Researcher: How does a binder grip loops rich in proline, whose rings offer nonpolar surface but no backbone NH for hydrogen bonding? That is the problem at this site on a cupin type-2 domain-containing protein from Aquificaceae.

The target is: MKVNLLKVPFDESRTRHTLAYDSKEARLVVFSMPPGSEVPPHTSPSRVLLYCAKGSGEFLKGKDWIAVEEGDVVACEPLEPHGMKASTPMIVVATIAPAP

The starting 74-residue minibinder is: MEELYRRYLEIKAKHPEIDPRDSHAAASYVSGEYYEKKDGLNLEAAKKRALSQAPPEAKEVMRELKAVFEEALK

The two are predicted to dock like this:
Amino acid sequence: MKVNLLKVPFDESRTRHTLAYDSKEARLVVFSMPPGSEVPPHTSPSRVLLYCAKGSGEFLKGKDWIAVEEGDVVACEPLEPHGMKASTPMIVVATIAPAP
Amino acid sequence: MEELYRRYLEIKAKHPEIDPRDSHAAASYVSGEYYEKKDGLNLEAAKKRALSQAPPEAKEVMRELKAVFEEALK
């Protein structure tokens, strides 16, 4: 299966998420975020890796909001809080393992 | 945090009759409560979603997890 994660639907008014891959072992979700939008803090027993595929903003790891730009990956451990804030139009690829 | 995750895996293993997705939701809820108390994070949206997915069958897992996370707050 092949998906171009930079060519996902984008909505100027709200964050959209696209389910790009889903299995028991791993889930891949692409977030298309307009500037100024946020995904609020979440915790779960899954490991979450957040990849900034385009744009810039901040990723939450624990209680620290980390500045990110295109190419940056932030890995959150199981149960560790994670979240996102978009400064520019931003595409984030979240890898979630195991899938919820 | 590694210890809390290990305790979660132990509790989950004790309840093989409970759907792993329900145990996952229970852990999401309880860890959300934990980080609200510990770090003042706003986990309301995450807790609401997790609670809607935590059916009564997961009650034992939820209770055991709460005990573990509350001990970690002391």

Modeller: All the structures are computed, so every binding outcome is a prediction rather than a measurement.

Researcher: True or false: the binder mutant Y5->L + Y35->G + A46->Q binds about as well as the start.

Modeller: False; predicted binding is far worse. Originally, Y5 rests against target P45, P78 and L79, Y35 against target T43 and P81, and A46 against target H42. The mutant cannot be placed reliably, perhaps because two broad rings are gone.

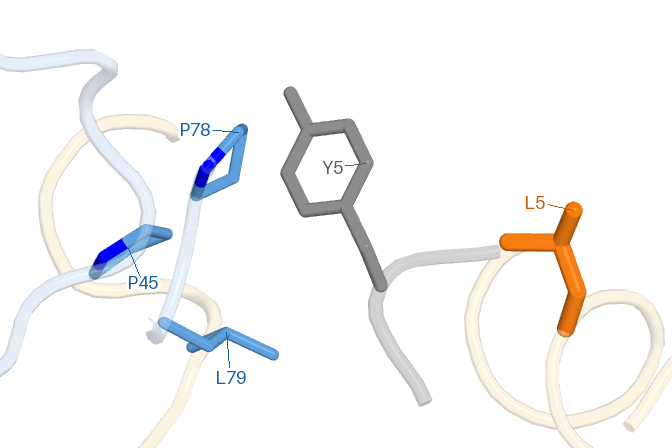
Y5->L overlaid on the earlier pose near target P45, P78 and L79, with the old side chain gray, the new orange and the target blue. Dashes in these pictures mark polar contacts in a single prediction; some don't hold up in repeat predictions, and the text doesn't count them.

Researcher: Is H24->E + A27->L + S28->Y worth synthesizing for tighter binding?

Modeller: No, it is predicted to bind far worse, with no dependable pose. The original helix 2 residues lie along target T43 to S46, where added bulk or charge may not fit.

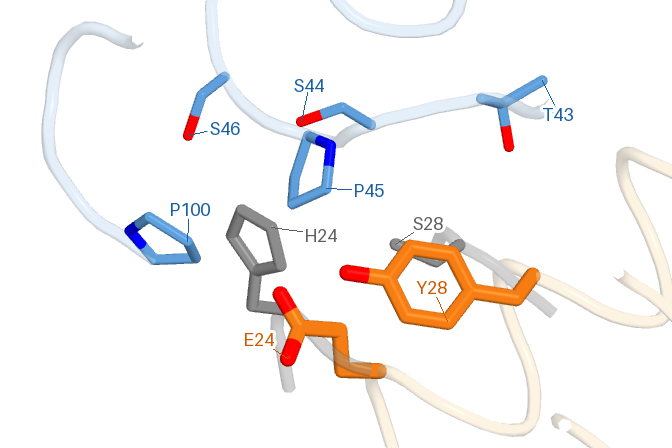
H24->E + S28->Y beside target T43 to S46 and P100.

Researcher: Would you expect Y5->R + Y8->F to loosen the hold?

Modeller: Yes, the modelled hold loosens. In helix 1, F8 still meets target P45. R5 hydrogen-bonds to that proline's backbone but gives up target L79, suggesting a polar bond poorly replaces ring packing.

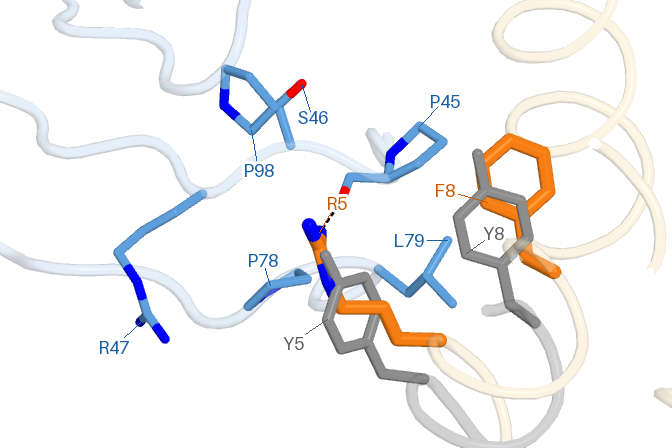
Y5->R + Y8->F near target P45, P78 and L79.

Researcher: Is it correct that Y35->F + L41->I outperforms the start?

Modeller: Yes, predicted binding improves, making this the best design so far. F35 keeps target P81 but leaves target T43, which binder L43 picks up. In the binder's loop, I41 adds target P41 and K63 to its P81 contact. Broader packing may help, though neither substitution is isolated.

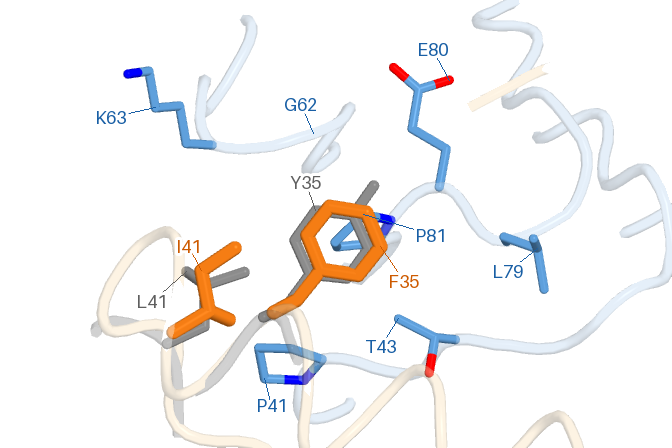
Y35->F + L41->I among target P41, T43, K63 and P81.

Researcher: True or false: adding Y8->W + F35->Y to that design leaves binding about equal.

Modeller: False; it is computed to be far worse. The rings still meet target P45 and P81 respectively, but binder Y5, S28 and F69 each lose a contact. Bulky tryptophan may disturb the fit.

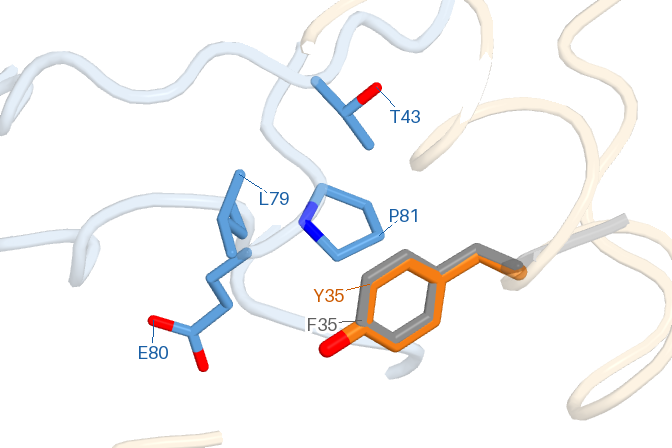
F35->Y near target T43, L79 and P81.

Researcher: Is L43->M + L51->K + F69->Y worth making?

Modeller: No, expect weaker binding. M43 trades target T43 for P81, while Y69, in helix 4, only grazes target L79, which binder M1 also loses. Position 51 stays off the interface. Thinner packing around that leucine may hurt, although binder Y5 gains it.

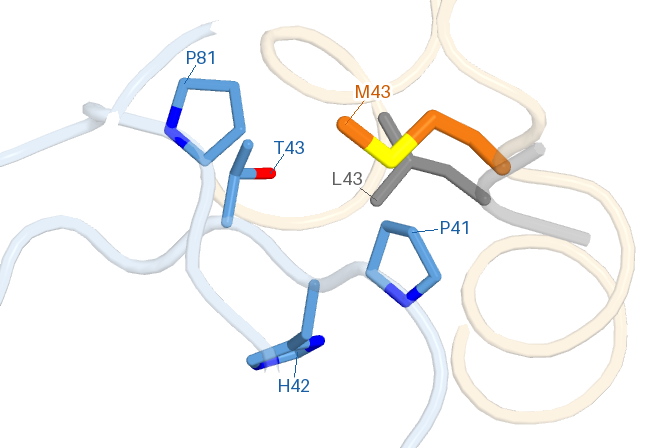
L43->M beside target P41, H42, T43 and P81.

Researcher: Would A27->F + S31->I weaken the grip?

Modeller: Yes, greatly in the prediction, and no trustworthy pose emerges. A27 sits against target P45, and S31 hydrogen-bonds to target T43. Isoleucine lacks the hydroxyl, and phenylalanine may crowd the proline.

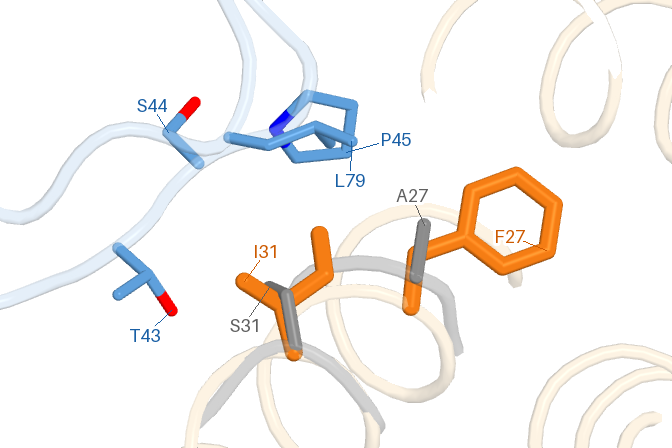
A27->F + S31->I near target T43, P45 and L79.

Researcher: Does A46->G + V68->I outperform the best design so far?

Modeller: No, predicted binding is on par, so it is not kept. Without the methyl, G46 in helix 3 only brushes target H42, and position 68 makes no lasting contact. New contacts, including a hydrogen bond from binder H24 to target S44, may compensate.

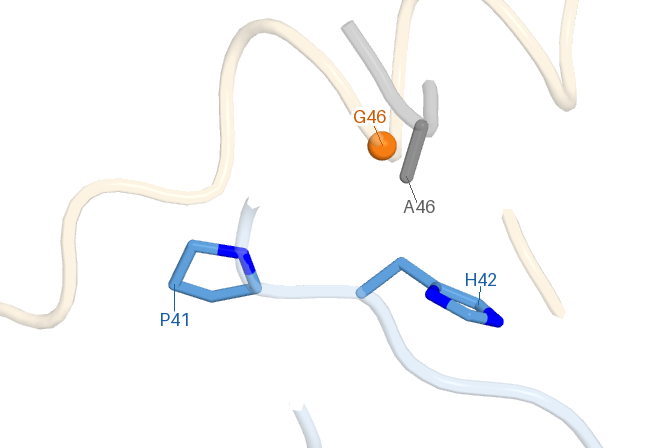
A46->G beside target P41 and H42.

Researcher: True or false: R21->I + L43->I + A45->N leaves binding about the same.

Modeller: False; modelled binding is worse. I21 settles against target P100, but I43 loses target H42 and T43, and N45 loses alanine's faint touch on target P40. Leucine's shape may suit position 43 better.

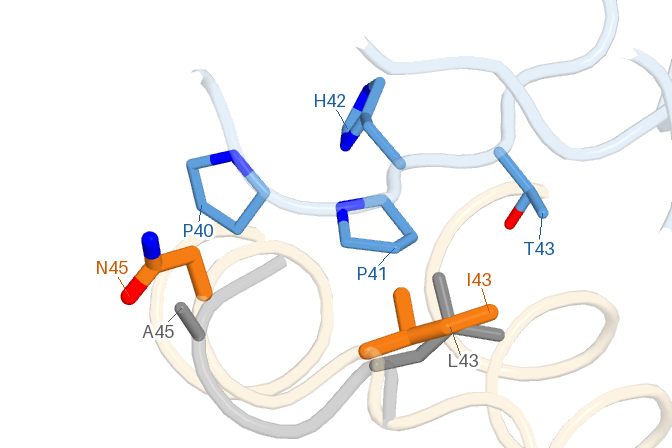
L43->I + A45->N along target P40 to T43.

Researcher: Does D22->Y + A26->V + G32->A merit synthesis?

Modeller: Likely yes; it is predicted to bind better and becomes the best design so far. A32 keeps the backbone hydrogen bond to target T43, binder S31 gains target L79, and positions 22 and 26 stay off the interface. The contacts explain little, though alanine may steady helix 2.

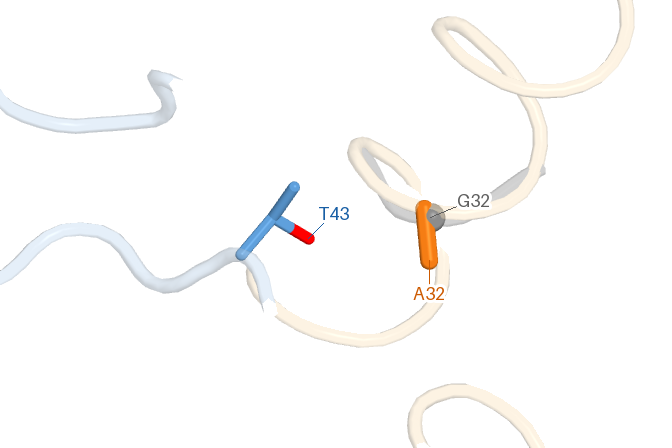
G32->A beside target T43.

Researcher: Would you expect M1->H + H24->W + S28->N to loosen that design's hold?

Modeller: Yes, the predicted loss is large. H1 exchanges target L79 for E77, while W24 and N28 retain the old contacts and W24 adds target S44. These changes do not readily explain such a drop.

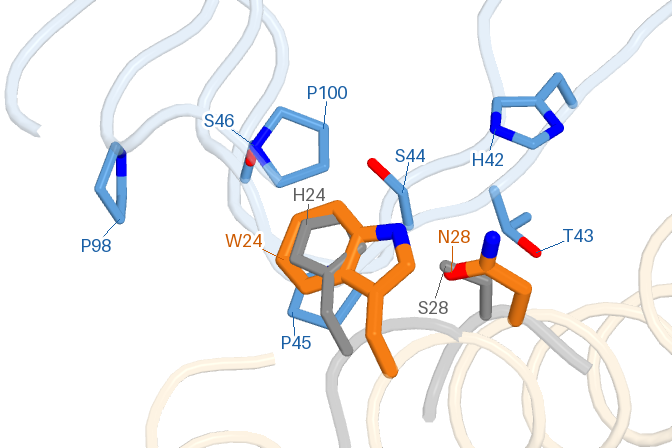
H24->W + S28->N near target T43 to S46 and P100.

Researcher: Is it correct that A46->G + A54->I + F69->Y beats the best design so far?

Modeller: Yes, computed binding improves, and all three carry forward. G46 largely releases target H42, position 54 makes no lasting contact, and Y69 keeps target L79. Binder Y5 gains that leucine, while H24 and S28 gain hydrogen bonds to target S44 and the T43 backbone, respectively. Helix 2 may sit better, but no single substitution earns the credit.

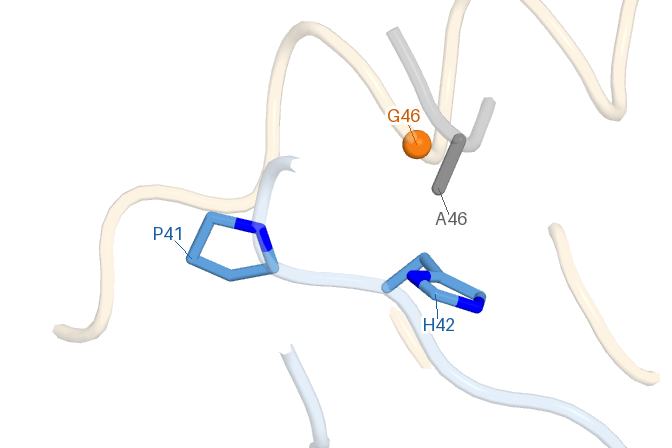
A46->G near target P41 and H42.

Researcher: True or false: adding Y5->F + D39->G + A45->S makes little difference.

Modeller: False; predicted binding is far worse. F5 loses target L79, G39 replaces packing against target K63 with a backbone hydrogen bond, and S45 keeps target P40. Binder F35 and I41 also lose contacts, perhaps because glycine loosens the end of helix 2.

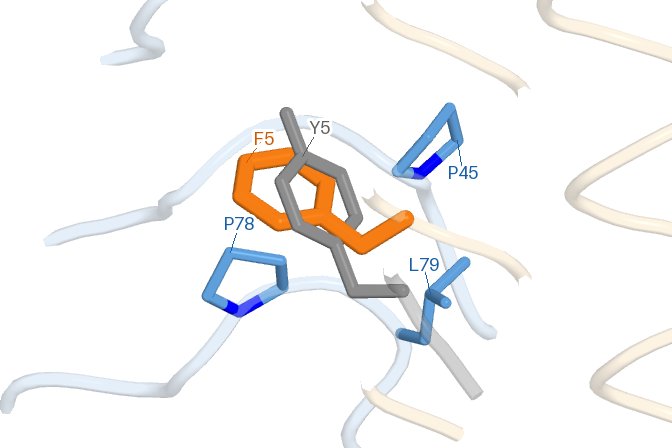
Y5->F beside target P45, P78 and L79.

Researcher: Is M1->N + I41->Q + A45->V worth synthesizing?

Modeller: No, expect far weaker binding. N1 loses target E80, Q41 loses target K63 and P81, V45 loses target P40, and the binder shifts position. Polar glutamine may be a poor replacement for isoleucine's nonpolar surface.

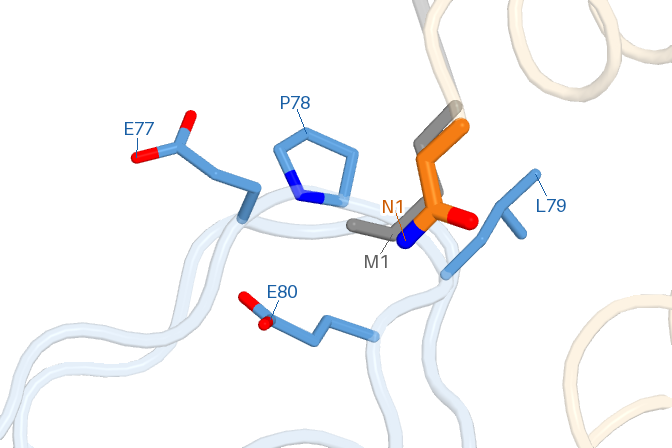
M1->N near target E77 to E80.

Researcher: Would A32->G + F35->H + L43->I loosen the hold?

Modeller: Yes, sharply in the model. G32 keeps its backbone bond, H35 swaps packing against target L79 for a hydrogen bond to its backbone, and I43 loses target P81. Reduced nonpolar contact and a more flexible helix could both contribute.

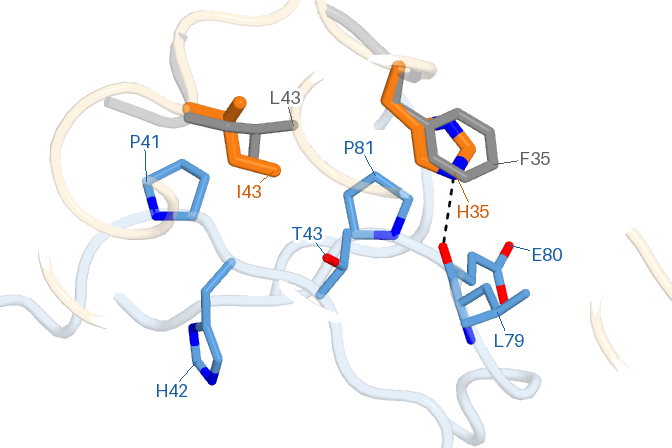
F35->H + L43->I among target P41, H42, L79 and P81.

Researcher: Does L43->F + G46->A + Y69->F outperform the best design so far?

Modeller: No, it is predicted to underperform. F43 adds target T43, A46 regains target H42, and F69 keeps target L79. Binder F35 loses that leucine, perhaps displaced by the new ring at 43.

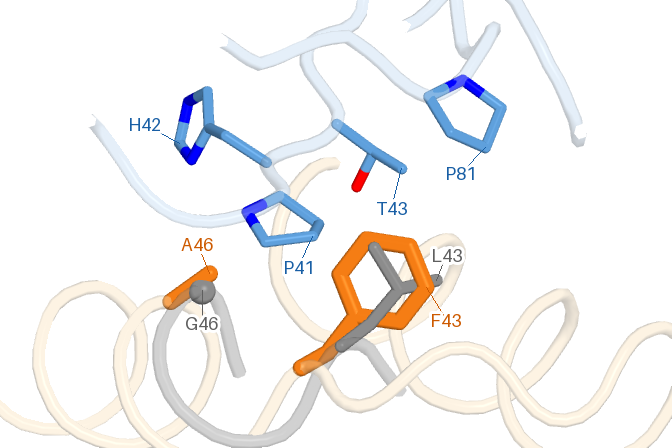
L43->F + G46->A beside target P41, H42, T43 and P81.

Researcher: Which design comes out best overall?

Modeller: The one carrying D22->Y + A26->V + G32->A + Y35->F + L41->I + A46->G + A54->I + F69->Y. It is predicted to bind far better than the start, with a confidently modelled interface.

Its sequence is: MEELYRRYLEIKAKHPEIDPRYSHAVASYVSAEYFEKKDGINLEAGKKRALSQIPPEAKEVMRELKAVYEEALK

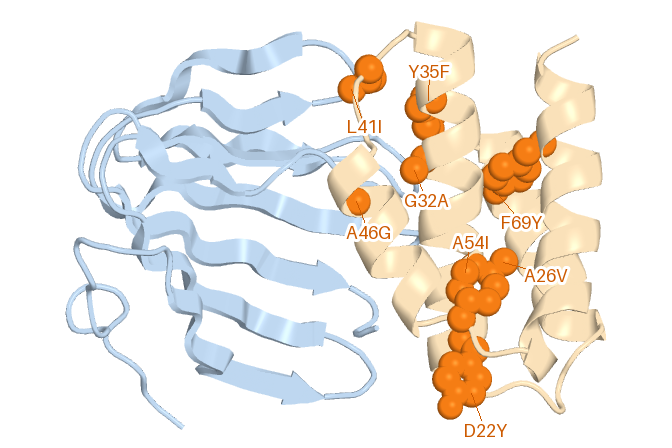
The final complex, with the target pale blue, the binder pale orange and the substituted side chains as orange spheres.

Researcher: What does this target want from a binder?

Modeller: The predictions favor nonpolar cover for its prolines and L79: binder tyrosines 5 and 8 on target P45, phenylalanine 35 and an aromatic at 69 on target L79, and aliphatic I41 and L43 around target P81. Along helix 2, they favor H24 hydrogen-bonding to target S44, small A27 against target P45, and compact S28, S31 and A32 hydrogen-bonding to target T43.

Because the substitutions come in groups, these preferences are inferences. They argue against crowding that face of helix 2, replacing binder Y5 or L43, or trading nonpolar packing for polar side chains at binder positions 35 and 41.